The starting design was a nanobody that sat against helices and an adjoining loop of its target, a response regulator receiver from Chloroflexaceae.

Target sequence: MADSDILLIEDSPSQALNFRLMLERAGYQVQVAPDGLTGWRTARTQLPRMILLDIDLPALDGFQVLSRLKRDQQTRNIPVVMLTHRDRIDSVQRALDLGANDYLFKDDVPYELLNVVSQILALSGQE

Starting nanobody: EVQLVESGGGLVQAGGSLRLSCVASGITLGDSILAWYRQPPGNERDWVATIIDGSTKYADSVKGRFTVSRDNAKNTLYLQMNSLEPEDTATYYCWDGDDDIWGQGTLVTVSS

With each chain numbered sequentially, the binder's Ile33, Tyr37, Trp47, Ile52 and Trp95 covered a hydrophobic patch formed by target Leu37, Trp40, Ala59 and Leu60. Binder aspartates met the target's Arg41, Arg44, Arg68 and Arg71. All structures and outcomes here are computed predictions, untested by experiment.

The first variant had asparagine in place of Asp31, leucine in place of Ala35 and glycine in place of Asp99. The Asp31 backbone had hydrogen-bonded to target Arg68, while the other two grazed target Leu37 and Arg44, respectively. The mutations spared predicted affinity. No reliable pose emerged to show why, and the starting design remained the template, the best so far and the base for further mutations.

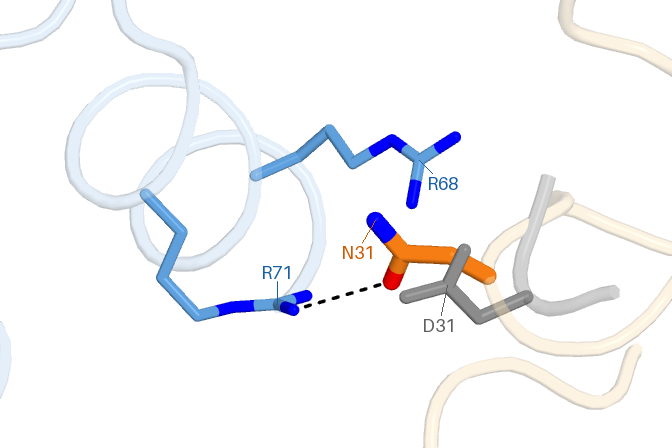
Asparagine (orange) in place of Asp31 (gray), with target Arg68 and Arg71 in blue. The close-ups each come from a single predicted structure, whose polar contacts are dashed; some don't hold up in repeat predictions, and the text doesn't count them.

Next came proline in place of Ala35, at the edge of target Leu37. Put simply, the binder was predicted to stick less tightly. Its contacts were uncertain, but proline lacks a backbone NH and may have disturbed the strand beneath the binding surface.

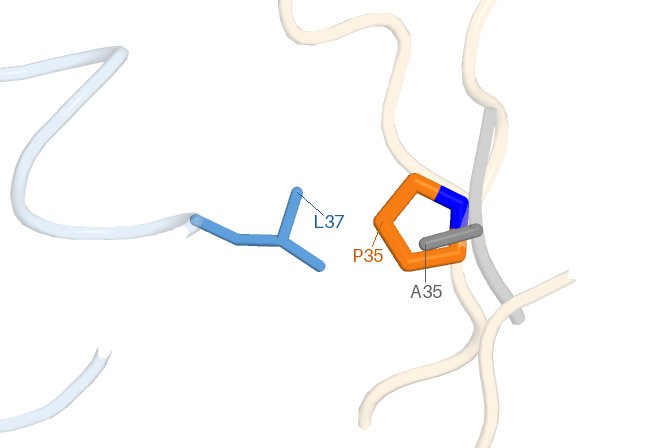
Proline in place of Ala35, with target Leu37.

Another variant combined valine in place of Ile33, asparagine in place of Asp98 and serine in place of Asp99. Ile33 had rested on target Trp40, Leu60 and Arg68. Asp98 had paired with target Arg68 and bonded through its backbone to target Arg44, which Asp99 brushed. When these mutations went in, predicted affinity fell. The pose was unresolved; losing negative charge beside arginines was a plausible cause, though no mutation could be singled out.

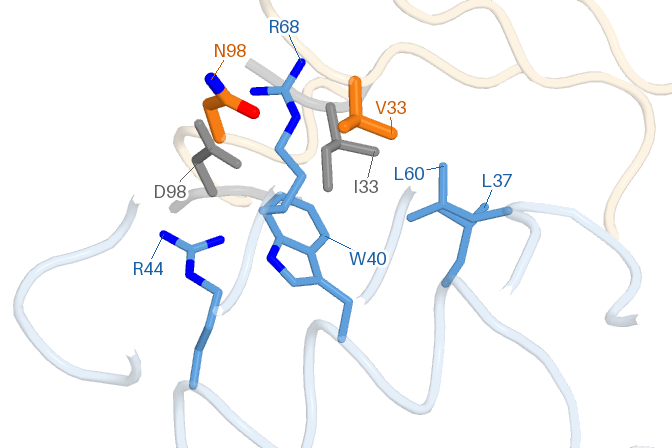
Valine in place of Ile33 and asparagine in place of Asp98, with target Trp40, Arg44, Leu60 and Arg68.

Asparagine in place of Lys57 changed a CDR2 residue that had hydrogen-bonded to the backbone of target Leu57 and lain against target Ala59. Modelled binding stayed level. Asparagine kept the packing but lost the hydrogen bond, suggesting that the bond contributed little.

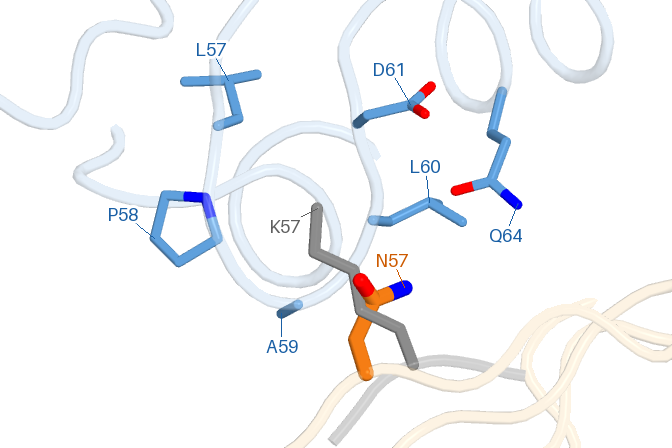
Asparagine in place of Lys57, with the target loop from Leu57 to Asp61.

Phenylalanine in place of Lys57 offered the same target loop an aromatic ring. This mutation left predicted affinity about the same. The ring could not be placed reliably, but the lysine's charge appeared dispensable.

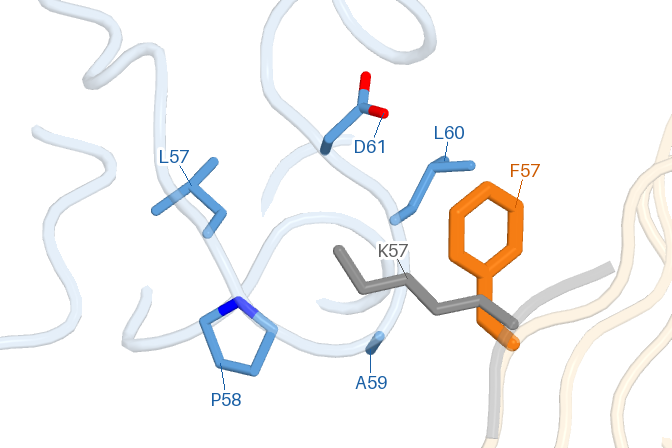
Phenylalanine in place of Lys57, with target Leu57, Pro58 and Ala59.

Proline in place of Asp53, leucine in place of Lys57 and threonine in place of Asp98 came together. The aspartates had formed salt bridges with target Arg71 and Arg68, respectively, and the lysine had touched the target loop. In short, this variant was expected to hold less tightly. Its pose was unclear, though removing both acids may have left the arginines short of partners.

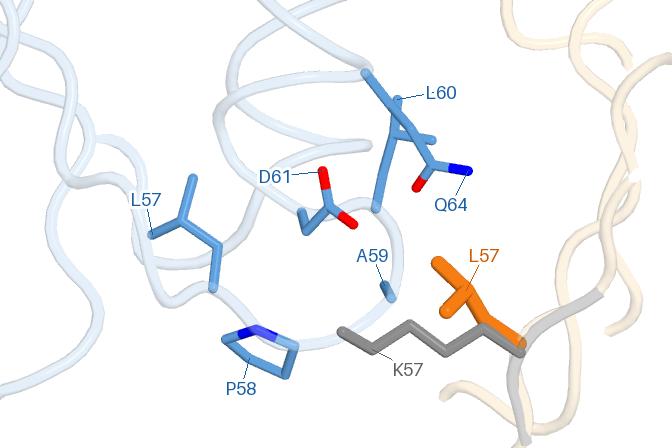
Leucine in place of Lys57, laid onto the template's pose, with target Leu57, Ala59 and Gln64.

The next variant carried asparagine in place of Ile33, arginine in place of Ser55 and lysine in place of Gly97. Ile33 had lain on the hydrophobic patch, Ser55 had skimmed target Gln64, and the Gly97 backbone had bonded to target Trp40. With these in the binder, computed affinity fell. No dependable structure resulted, but a polar group on the patch or added positive charge near the target's arginines could have been responsible.

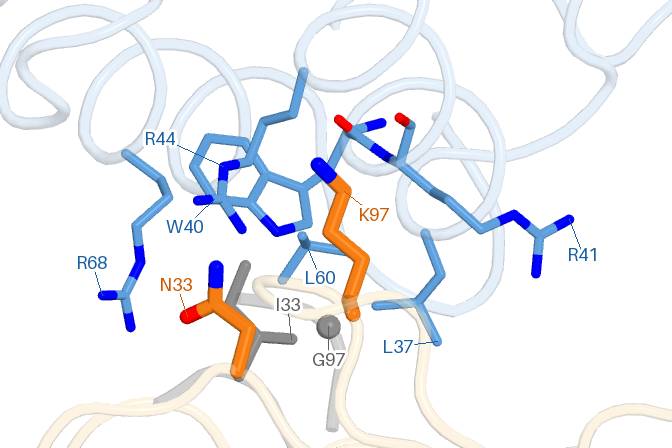
Asparagine in place of Ile33 and lysine in place of Gly97, laid onto the template's pose, with target Trp40, Arg44 and Arg68.

Arginine in place of Ser32 was joined by tryptophan in place of Thr50 and tyrosine in place of Lys57. Ser32 had just reached target Arg68, Thr50 had touched target Leu37 and bonded to the backbone of target Ala59, and Lys57 had met the same loop. Predicted binding dropped. Without a trustworthy pose, crowding and charge repulsion remained only possible explanations.

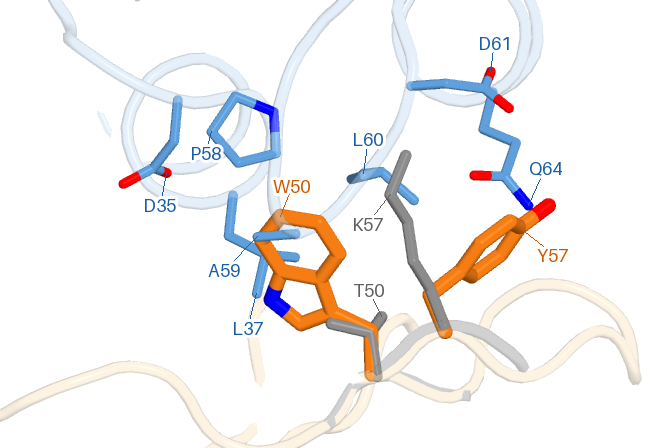
Tyrosine in place of Lys57 and tryptophan in place of Thr50, laid onto the template's pose, with target Leu37, Ala59 and Leu60.

Still on the starting design, valine in place of Ile33 was tried alone, at the contact with target Trp40, Leu60 and Arg68. The mutation boosted predicted affinity, and this variant became the template. Valine kept the same partners, while elsewhere Asp53 lost its salt bridge, Gly97 its bond to target Trp40 and Asp100 its packing against target Arg41. These contacts did not explain the gain, but the result shifted suspicion for the earlier valine variant's decline onto its aspartate mutations.

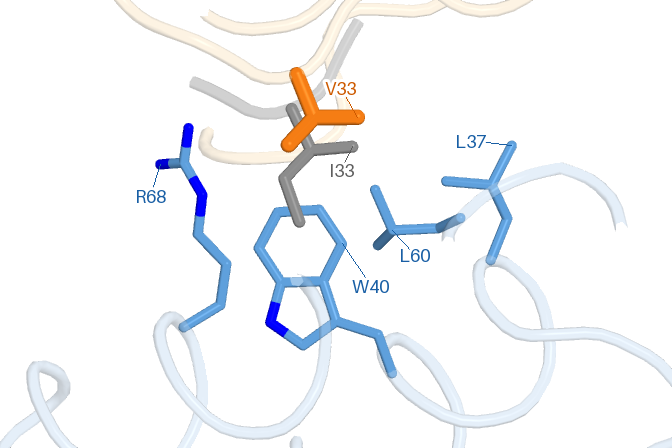
Valine in place of Ile33, with target Leu37, Trp40, Leu60 and Arg68.

This template received phenylalanine in place of Leu29, valine in place of Ile52 and asparagine in place of Lys57. Leu29 had made no lasting contact, Ile52 had leaned on target Leu60 and Gln64, and Lys57 had stretched along target Pro58 to Leu60. Put simply, the binder was predicted to stick more tightly, and all three were carried forward. Phe29 also lacked a steady partner, Val52 retained target Gln64, and Asn57 grazed target Ala59. Binder Trp47 gained contact with target Leu37, and Asp53 paired with target Arg68. Smaller side chains may have let CDR2 settle better, though the credit could not be divided.

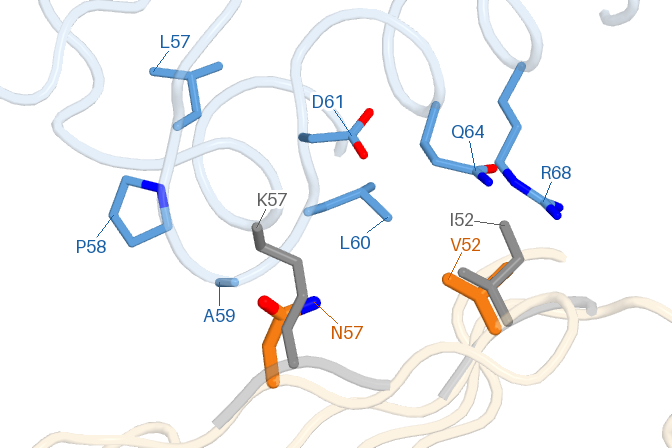
Asparagine in place of Lys57 and valine in place of Ile52, with target Ala59, Leu60 and Gln64.

Proline in place of Asp31, alanine in place of Val33 and tyrosine in place of Val52 followed. Asp31 had engaged target Arg68 and Arg71, Val33 the hydrophobic patch, and Val52 target Gln64. When these were introduced, predicted affinity fell steeply. The pose was uncertain; a lost salt bridge, thinner packing and an oversized ring could each have contributed.

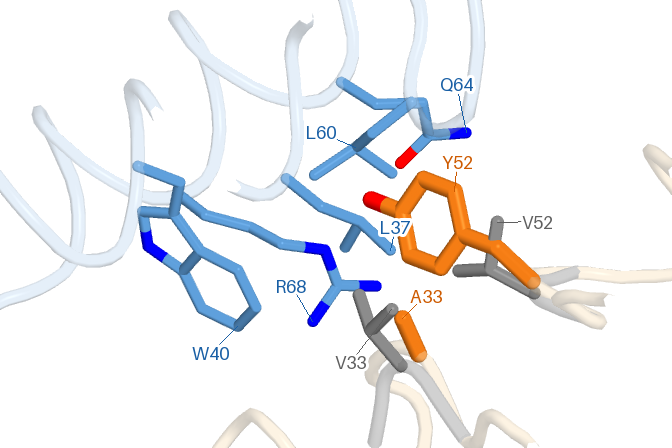
Tyrosine in place of Val52 and alanine in place of Val33, laid onto the template's pose, with target Trp40, Leu60 and Gln64.

Tryptophan in place of Asp98 altered a CDR3 residue that by then touched target Trp40, bonded through its backbone to target Arg44 and bridged target Arg68 and Arg71. Modelled binding dropped sharply. No clear pose emerged, but a bulky neutral ring probably could not stand in for a small acid among arginines.

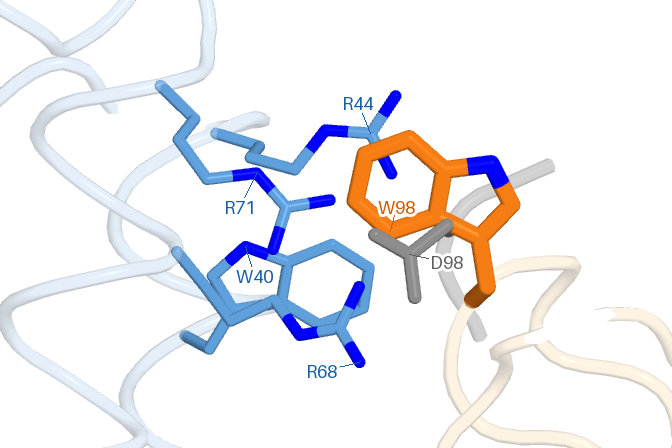
Tryptophan in place of Asp98, with target Trp40, Arg44, Arg68 and Arg71.

Leucine in place of Trp95 exchanged a ring that had covered target Leu37, Trp40 and Arg41 for a branched chain. The mutation raised predicted affinity and entered the template. Leucine kept target Leu37 and Arg41, while Val33 reached target Leu37, Val52 target Leu60 and Asp53 target Arg71. Trp47 parted from target Leu37, and Gly97 lost a backbone bond to target Arg44. The smaller hydrophobe perhaps let neighboring loops seat more closely.

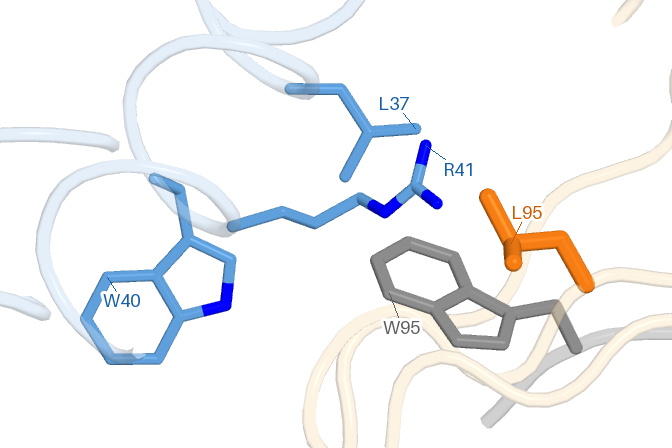
Leucine in place of Trp95, with target Leu37, Trp40 and Arg41.

Serine in place of Asp99 removed an acid that had brushed target Arg44. The binder was expected to stick much as before, and the template stood. Serine made the same glancing contact, consistent with a peripheral position.

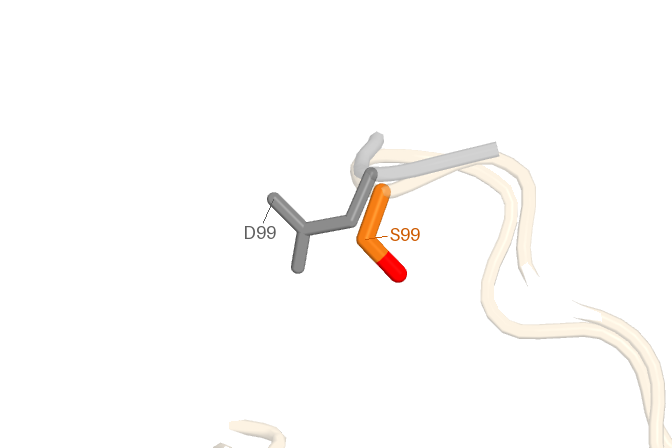
Serine in place of Asp99, with no target residue near enough to draw.

Serine in place of Thr50 trimmed a methyl group from the residue bonded to the backbone of target Ala59. With this mutation, computed affinity fell, so threonine stayed. The hydrogen bond survived, leaving the loss unexplained by contacts; the methyl may have helped orient the hydroxyl.

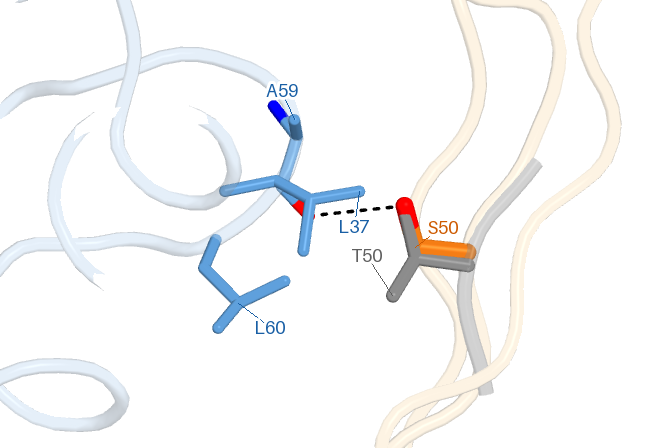
Serine in place of Thr50, with target Leu37, Ala59 and Leu60.

Another variant had aspartate in place of Ser32, alanine in place of Asp99 and glutamine in place of Asp100. Ser32 and Asp99 had grazed target Arg68 and Arg44, respectively, and Asp100 had formed a salt bridge with target Arg41. Predicted binding rose, and the mutations were kept. Asp32 scarcely met target Arg68 and Ala99 had no stable contact, but Gln100 both hydrogen-bonded to target Arg41 and lay against it. Gly97 regained target Arg44, while Val33 left target Leu37 and Asp98 lost a hydrogen bond to target Trp40. A better seated CDR3 was a possible reason, although no mutation was isolated.

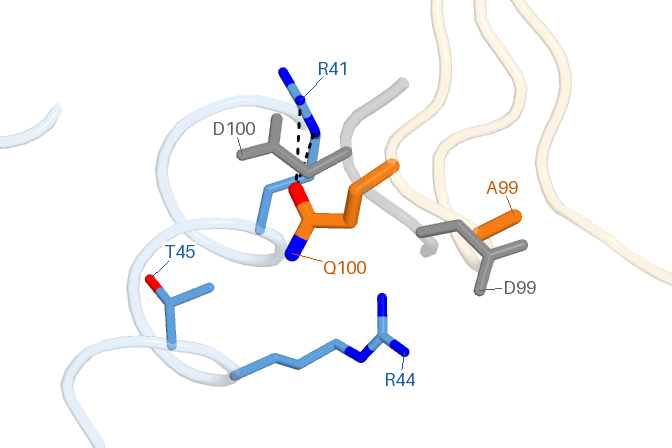
Glutamine in place of Asp100 and alanine in place of Asp99, with target Arg41, Arg44 and Thr45.

That variant was the best overall, with a confidently modelled interface and far better predicted binding than the start.

Final nanobody: EVQLVESGGGLVQAGGSLRLSCVASGITFGDDVLAWYRQPPGNERDWVATIVDGSTNYADSVKGRFTVSRDNAKNTLYLQMNSLEPEDTATYYCLDGDAQIWGQGTLVTVSS

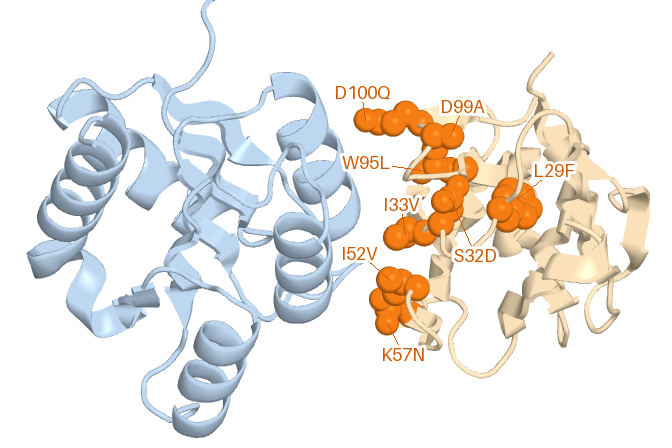
The final complex, with the target pale blue, the binder pale orange and side chains that differ from the start as orange spheres.

The predictions favored acids at binder positions 31, 53 and especially 98, facing target Arg68 and Arg71. Around the hydrophobic patch they favored modest aliphatic side chains, valine at 33 and 52 and leucine at 95, alongside the framework's unchanged Tyr37 and Trp47. Binder Thr50 and Asn57 supplied hydrogen bonds to the backbone of target Ala59, with Asn57 also reaching target Gln64, while Gly97 held target Arg44 and Gln100 held target Arg41. Binder positions 57 and 99 tolerated variety. The predictions disfavored proline at 35, serine at 50 and every variant lacking Asp98. On the weaker evidence of combined mutations, they also disfavored added positive charge near the arginines, asparagine or alanine at 33, and large rings at 50 or 52.